Designing a minibinder against an Acidobacteriota response regulatory domain protein

A phenylalanine on one of the target's helices is the landmark of this site, with tyrosines and polar side chains around it. The target is a response regulatory domain-containing protein from unclassified Acidobacteriota, and the binder is a helical minibinder of 84 residues. Every structure here is a prediction, and every change in binding is computed from those structures, not measured.

Target sequence: MPRILIIDDDEQVRKALRFQLDDEFEIIDSGSPEEALALALQHKPDAILLDLSMPGYSGYEILQTLSSLSFTQQIPILIVSGEPAAYYKEFCENLGAKGYFQKPVDMNGLRQTLSKMANGSRAKGPAEPSFRLRVMLKLKGIDAAGKPFEMLTSTDTVRVSGFACACNASLKEDAIVEVYLAKQAQKLVGKARLVHVEWPNTPGQRCEMRFVEKPVDWVLH

Starting binder sequence: DEEIKKALIKYQRESMKELDKYLTDEGITDEGEKLFKKLIKKAEKIVKQFDGHPHLKRLAKSILNLIKNRKKLQKIIYKLIKKN

Modelled complex:
């Protein structure tokens, strides 16, 4: 059975959710928002239902914390809130939420979403952690016109296996570039393959890269 | 009232995006530290500005606490990166 962690200070809400969900899911619930991280680490749930309106504690900080730490960032978090989705859904998504359910909750919609997320998480296995970290790089390679290029850039996201960075070079699909750490005598880290381009041909062009072999002296081990 | 809520949410989003520029693999830069202090001070002023508006004050307090929490989380992230 997929495991769901419910964090909500309202006992009646917790009871209602458990009654509706415990036929398909293993339910762990708490009225104590300070326990959220510890319970997530201990029980390793397949999804979290998080209330925003807990006294003395902001659900937003809990959402930010769980979404930022490598131990918990892969666990999908669904928000349950009395506040209108029109204004707070984007706010929560920017903090890492994967869904928003306004109270009174559409239980059929919630159940379907939980089933998809919990089964999808189990089917994929653990995702590779990623971190918002600015690392100064030099990229060196051949552009789509066949011309050598060399550029300084910085990452916005890093993983053990790769990174994403600003890159306005025109690169062929699956292009390979040499990657250097710009700050420390331009140490060669390794070669990386272009796997995705966002906002192509704009000033905000963003390239996602994957190392072709294990990198040397990369910022993550 | 709704326009003010949208502006506060936009302020939070843009503040976090700007902060990300200064969160390097070697630490938070001096510019990043100054930016954290500036954003916290501004958020504190915004909280006081809404003393007579409990709903807006709650949102402003949440934004203030998110800025403070972001700095704490980054220090934890640095410790995790060094151990790995």
């Amino acid at each position: 059975m997929p495991r769901i962690l419910i964090i909500d200070d309202d006992e009646q809400v917790r009871k209602a959710l458990r009654f509706q969900l415990d036929d398909e899911f293993e339910i762990i619930d708490s009225g104590s928002p300070e326990e959220a991280l510890a319970l997530a680490l201990q029980h390793k749930p397949d999804a979290i239902l998080l209330d925003l309106s807990m006294p003395g504690y902001s659900g937003y900080e809990i959402l930010q914390t769980l979404s930022s730490l490598s131990f918990t960032q892969q666990i999908p978090i669904l928000i349950v809130s009395g506040e209108p989705a029109a204004y707070y859904k984007e706010f929560c998504e920017n903090l890492g939420a994967k869904g928003y359910f306004q109270k009174p909750v559409d239980m059929n919609g919630l159940r379907q979403t939980l089933s998809k997320m919990a089964n999808g998480s189990r089917a994929k296995g653990p995702a590779e952690p990623s971190f918002r970290l600015r690392v100064m790089l030099k990229l060196k390679g051949i552009d789509a016109a066949g011309k050598p290029f060399e550029m300084l850039t910085s990452t916005d996201t890093v993983r053990v296996s790769g990174f994403a960075c600003a890159c306005n070079a025109s690169l062929k699909e699956d292009a390979i570039v040499e990657v250097y750490l710009a700050k420390q005598a331009q140490k060669l880290v390794g070669k990386a393959r272009l796997v995705h381009v966002e906002w192509p041909n704009t000033p905000g062009q963003r390239c996602e890269m994957r190392f072709v072999e294990k990198p040397v002296d990369w910022v993550l081990h | 009232d709704e326009e003010i809520k949208k502006a506060l949410i936009k302020y939070q989003r843009e503040s976090m995006k700007e902060l990300d520029k200064y969160l390097t693999d070697e630490g938070i830069t001096d510019e990043g530290e100054k930016l954290f202090k500036k954003l916290i001070k501004k958020a504190e002023k915004i909280v006081k500005q809404f003393d007579g508006h409990p709903h807006l004050k709650r949102l402003a307090k949440s934004i203030l606490n998110l800025i403070k929490n972001r700095k704490k989380l980054q220090k934890i992230i640095y410790k995790l990166i060094k151990k790995n």

At the start, target F91 is surrounded by I9 and Q12 from the binder's first helix and L59, I63 and L66 from its third. The third helix continues past target Q64, T65, L69 and F71, while a binder loop lies along the target strand that carries R134. Each variant is made from the current lead, meaning the best design so far, and is compared with it. All substitutions are in the binder.

1. Binder L66, in the third helix, rests against target Y60, E61, Q64, F91 and L95, and its backbone hydrogen-bonds to Q64. Is binding preserved, improved or reduced following L66->Y? It is predicted to be reduced, so the starting design remains the current lead. The variant cannot be placed reliably on the target, which leaves its contacts unknown. A rigid ring tipped with a hydroxyl may fit poorly where leucine sits.

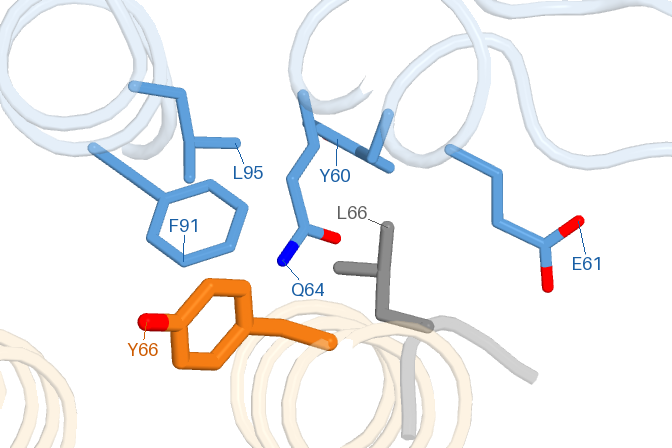
L66->Y beside target Y60, E61, Q64, F91 and L95, with the old side chain in gray, the new one in orange and target residues in blue. In every panel, a dashed line is a polar contact in that particular model; the text follows the consensus of the predictions, so the two can differ.

2. L66->T puts a small polar residue in place of the same leucine, beside target Y60, F91 and L95. Is it true, as a colleague thinks, that this variant binds more poorly than the current lead? Yes, predicted binding is weaker, and leucine stays. Again no dependable bound arrangement emerges. Threonine is probably too short to cover this patch, and its branching next to the backbone suits a helix less well.

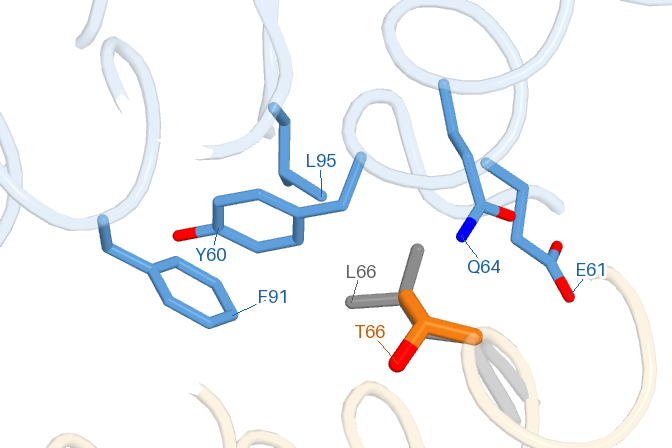
L66->T, overlaid on the earlier design's pose, with target Y60, E61, Q64, F91 and L95.

3. Binder K5, in the first helix, has no lasting target contact, while I77, in the third, touches target F131. Is it correct to say that the variant with K5->R and I77->A outperforms the current lead? No, its predicted binding is on par, and neither substitution is kept. R5 lies against target Y87 and binder H55 meets target P84, but A77 only grazes F131, and binder D25 and E26 lose their salt bridges to target K183. Gains and losses may cancel.

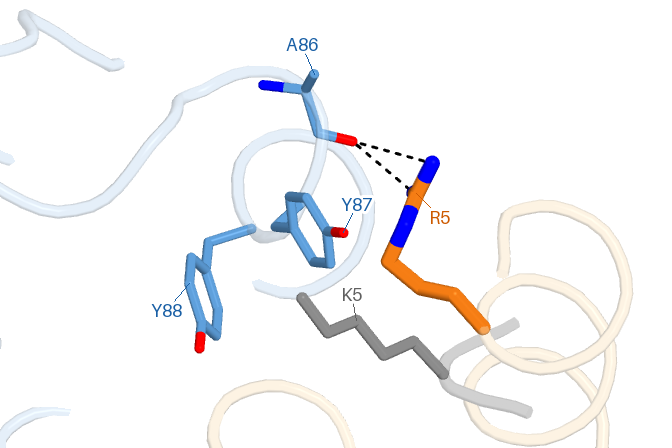
K5->R with target A86, Y87 and Y88.

4. L66->R replaces the leucine beside target Y60, F91 and L95, and I76->V shortens a third-helix residue that touches target L69. How does this variant bind compared with the current lead? It is predicted to bind far more weakly and is dropped. Its placement is too uncertain to give contacts. A charge in a largely hydrophobic patch is the likelier cause, although the valine's share cannot be separated.

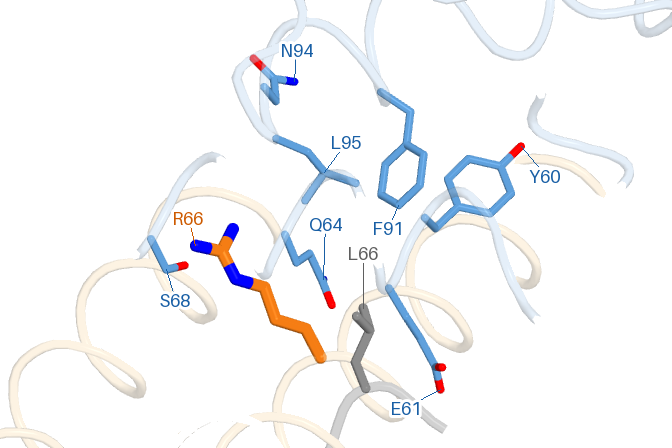
L66->R with target Y60, E61, Q64, S68, F91, N94 and L95.

5. Binder I9 meets target F91 from the first helix. Does the binder bind better with I9->H? No, it is expected to bind worse, and isoleucine stays. There is no trustworthy pose to inspect, but the more polar histidine plausibly makes a poorer partner for the phenylalanine ring.

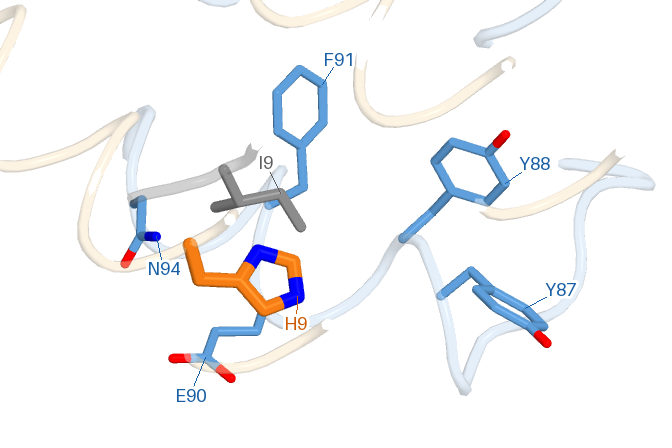
I9->H with target Y87, Y88, E90, F91 and N94.

6. Binder N69, in the third helix, hydrogen-bonds to target Q64 and T65. Is binding enhanced by N69->L? No, computed binding is diminished, and the substitution is set aside. The variant's position on the target is uncertain. Leucine's side chain cannot form hydrogen bonds, which may explain why it does not suit these polar neighbours.

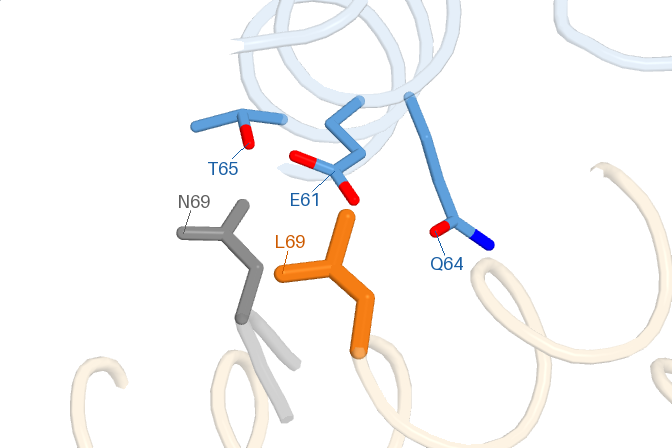
N69->L with target E61, Q64 and T65.

7. Binder K21, late in the first helix, only brushes target R134. Is binding preserved, improved or reduced following K21->Y? It is predicted to be preserved, so the starting design is still the current lead. Y21 lies against R134 and hydrogen-bonds to it through backbone and side chain, and binder I77 reaches target L69. The loss of the salt bridge from binder D25 to target K183 may offset these additions.

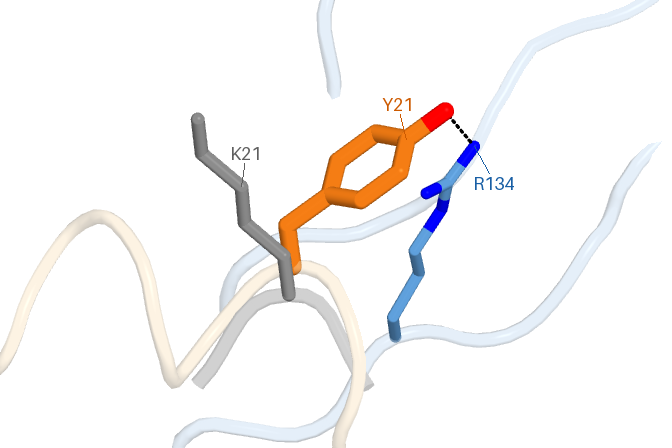
K21->Y with target R134.

8. Binder Q12, in the first helix, leans on target F91. Is a colleague right to think that the Q12->E variant binds more poorly than the current lead? No, it is predicted to bind more strongly, and it becomes the current lead. E12 hydrogen-bonds to target N94, as does binder R13, and binder I9 now touches N94 too. A carboxylate is a good acceptor for asparagine's amide. These gains seem to outweigh a close approach of like charges between binder E2 and target E90, and the lost contact of binder L73 with target Q64.

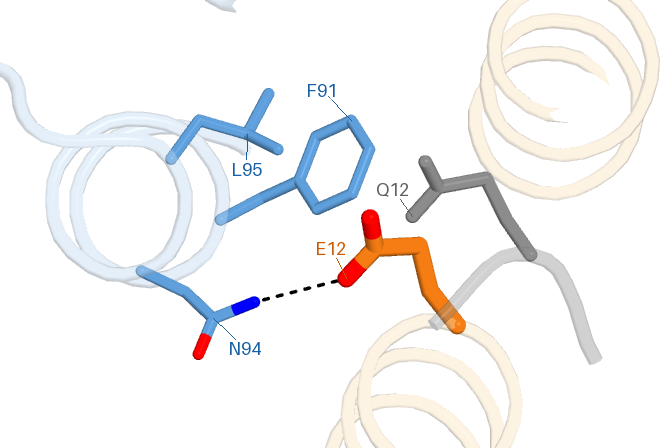
Q12->E with target F91, N94 and L95.

9. In the current lead, binder K5 touches target Y87 and hydrogen-bonds to the backbone of target A86, while binder S62, in the third helix, touches target Y60 and F91. Is it correct to say that the variant with K5->I and S62->I outperforms the current lead? Yes, by a wide predicted margin, and both substitutions are carried forward. I5 stays against Y87, and I62 spans target Y57, Y60 and F91. Binder H53 and L56 also settle against target Y87, and H55 against target Y88. Binder E2 no longer sits close to target E90, though binder N69 loses its hydrogen bond to target T65. Better hydrophobic cover of the aromatic rings probably explains the gain, but neither substitution can be credited alone.

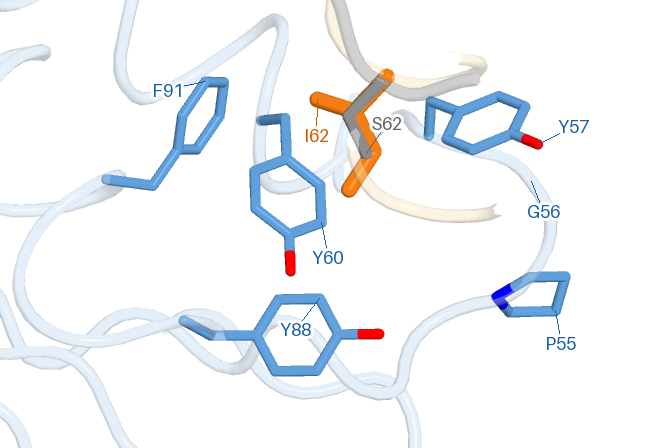
S62->I with target P55, G56, Y57, Y60, Y88 and F91.

10. Binder R13, in the first helix, hydrogen-bonds to target N94, and binder I62 covers target Y57, Y60 and F91. How does the variant with R13->Y and I62->E bind compared with the current lead? Its modelled binding is far weaker, and it is discarded. Y13 scarcely reaches N94. E62 hydrogen-bonds to target S58 and still meets Y60 and F91, but leaves Y57. The missing bond to N94, a charge pressed against aromatic rings, or both could be responsible.

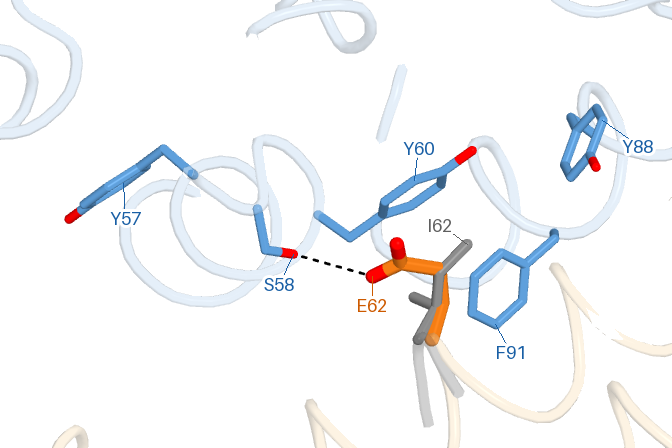
I62->E with target Y57, S58, Y60, Y88 and F91.

11. Binder I9 now sits against target E90, F91 and N94. Does the binder bind better with I9->K? No, predicted binding is far worse, and the current lead stands. K9 still touches F91 and hydrogen-bonds to the backbone of target Y87, and the third helix adds contacts with target S53 and E61. However, binder R13 loses its bond to target N94, and binder H53 and H55 part from target Y87 and P84 respectively. Lysine probably cannot reproduce isoleucine's compact, nonpolar fit beside F91.

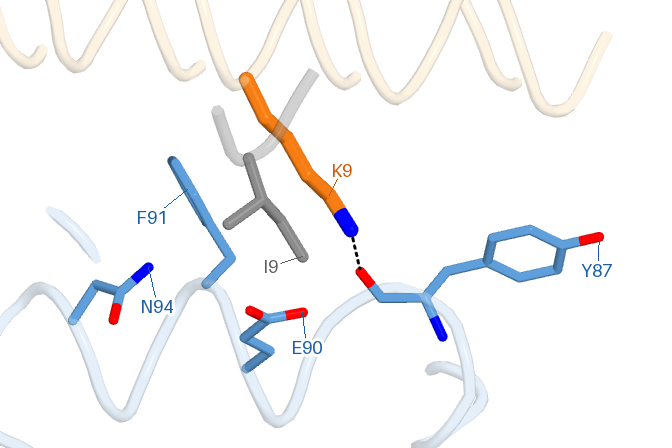
I9->K with target Y87, E90, F91 and N94.

12. I9->K, replacing the isoleucine beside target E90, F91 and N94, is now paired with D25->V, at a loop position that touches target V135. Is binding enhanced in this variant? No, it is predicted to be greatly diminished, and neither substitution is kept. K9 touches F91 and forms a salt bridge with E90, and V25 meets target L133 and V135. Binder R13 loses its bond to target N94, and binder H55 lets go of target Y88. Since I9->K alone also fares far worse, lysine could account for the loss despite its salt bridge, and the valine's effect remains unclear.

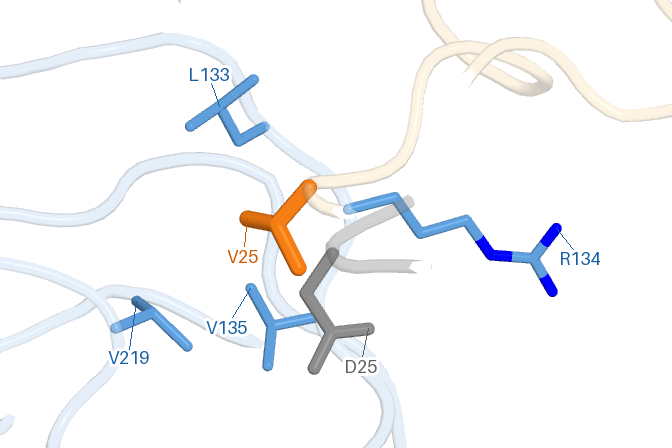
D25->V with target L133, R134, V135 and V219.

13. Binder H55, early in the third helix, nestles against target P84, Y87 and Y88 and hydrogen-bonds to Y88. Is binding preserved, improved or reduced following H55->I? Computed binding is reduced, so histidine stays. I55 touches only Y87, and binder H53 and L56 lose contact with that tyrosine. Histidine's flat ring and hydrogen bond seem to hold this region in a way that hydrophobic bulk alone does not.

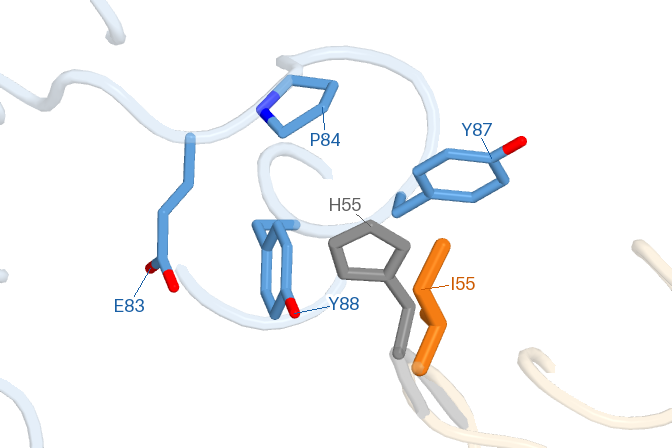
H55->I with target E83, P84, Y87 and Y88.

14. Binder E44, in the second helix, makes no persistent contact with the target. Is it true, as a colleague suspects, that the E44->K variant binds more poorly than the current lead? No, it is predicted to bind more strongly, and it takes over as the current lead. K44 has no persistent target contact either. Elsewhere, binder R70 gains a hydrogen bond to target S68, and binder D20 loses its salt bridge to target R132. The contacts do not clearly explain the improvement.

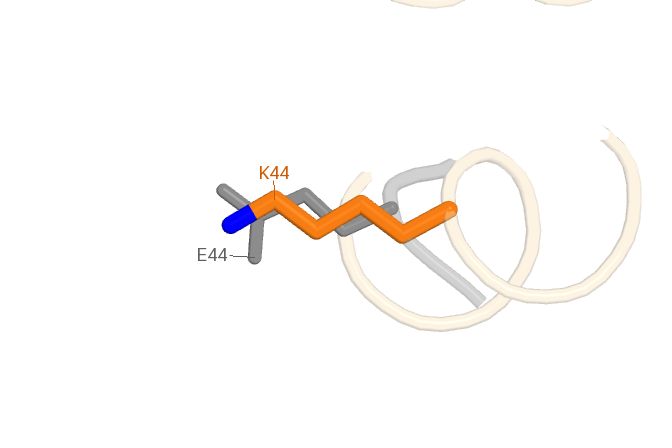
E44->K, with no target residue near enough to be drawn.

15. In the current lead, binder L66 touches target Y60, Q64, F91 and L95, and its backbone bonds to Q64. Is it correct to say that the L66->F variant outperforms the current lead? No, its predicted binding falls far short, and leucine is retained. F66 touches the same residues plus target E61, but the backbone bond is gone. Binder E12 switches from target N94 to Q64, and binder D25 releases target R134 and V135. The larger ring may shift the binder out of register, at a cost that a new salt bridge from binder R58 to target E83 apparently cannot repay.

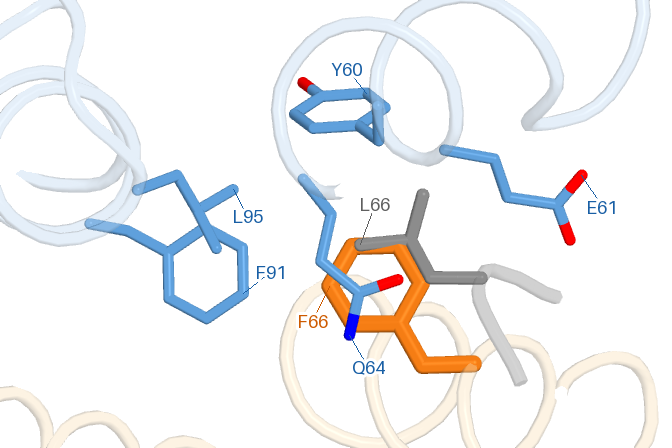
L66->F with target Y60, E61, Q64, F91 and L95.

16. L66->F, at the same patch of target Y60, Q64, F91 and L95, is combined with N84->Q at the binder's C-terminus, which touches target H221. How does this variant bind compared with the current lead? It is expected to bind far more weakly and is not adopted. Here F66 misses F91, Q84 hardly reaches H221, and binder N69 and R70 lose their bonds to target Q64 and S68 respectively. L66->F is costly by itself, so it is the probable cause, and the glutamine offers no evident rescue.

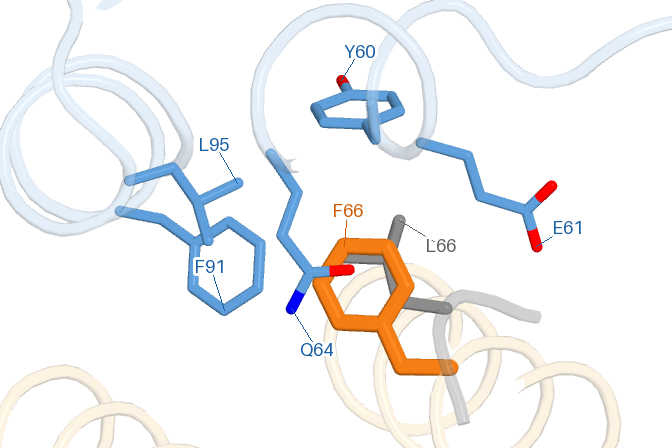
L66->F in the variant that also carries N84->Q, with target Y60, E61, Q64, F91 and L95.

The best design overall is variant 14, which carries K5->I, Q12->E, E44->K and S62->I and is predicted to bind far better than the starting design.

Final binder sequence: DEEIIKALIKYERESMKELDKYLTDEGITDEGEKLFKKLIKKAKKIVKQFDGHPHLKRLAKIILNLIKNRKKLQKIIYKLIKKN

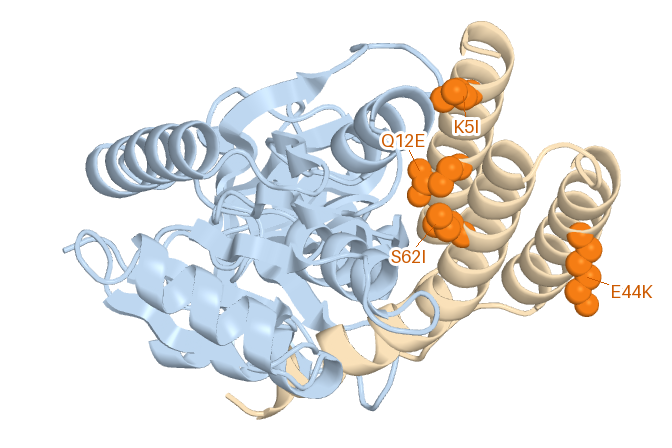
The whole final complex, with the target in pale blue, the binder in pale orange and the side chains that differ from the start as orange spheres.

The predictions favor a binder that covers target F91 and the nearby tyrosines with medium-sized aliphatic side chains. Binder L66 and I9 are the best supported, with L59 and I63 alongside them in the modelled interface. Isoleucines at binder positions 5 and 62 are favored as a pair, the first against target Y87 and the second against target Y57, Y60, Y88 and F91.

Around that core, the predictions favor hydrogen-bonding partners: binder E12 and R13 for target N94, binder H55 for target Y88, and binder N69 for target Q64. The binder loop at L23 and D25 pairs with the backbone of target R134, and lysine is preferred to glutamate at binder position 44 for reasons that remain unclear.

They disfavor aromatic, small polar and probably charged residues at binder position 66, histidine or lysine at position 9, and aliphatic replacements for H55 or N69, as well as tyrosine at 13 combined with glutamate at 62. An added salt bridge or hydrogen bond is not expected to make up for a poorer fit around target F91.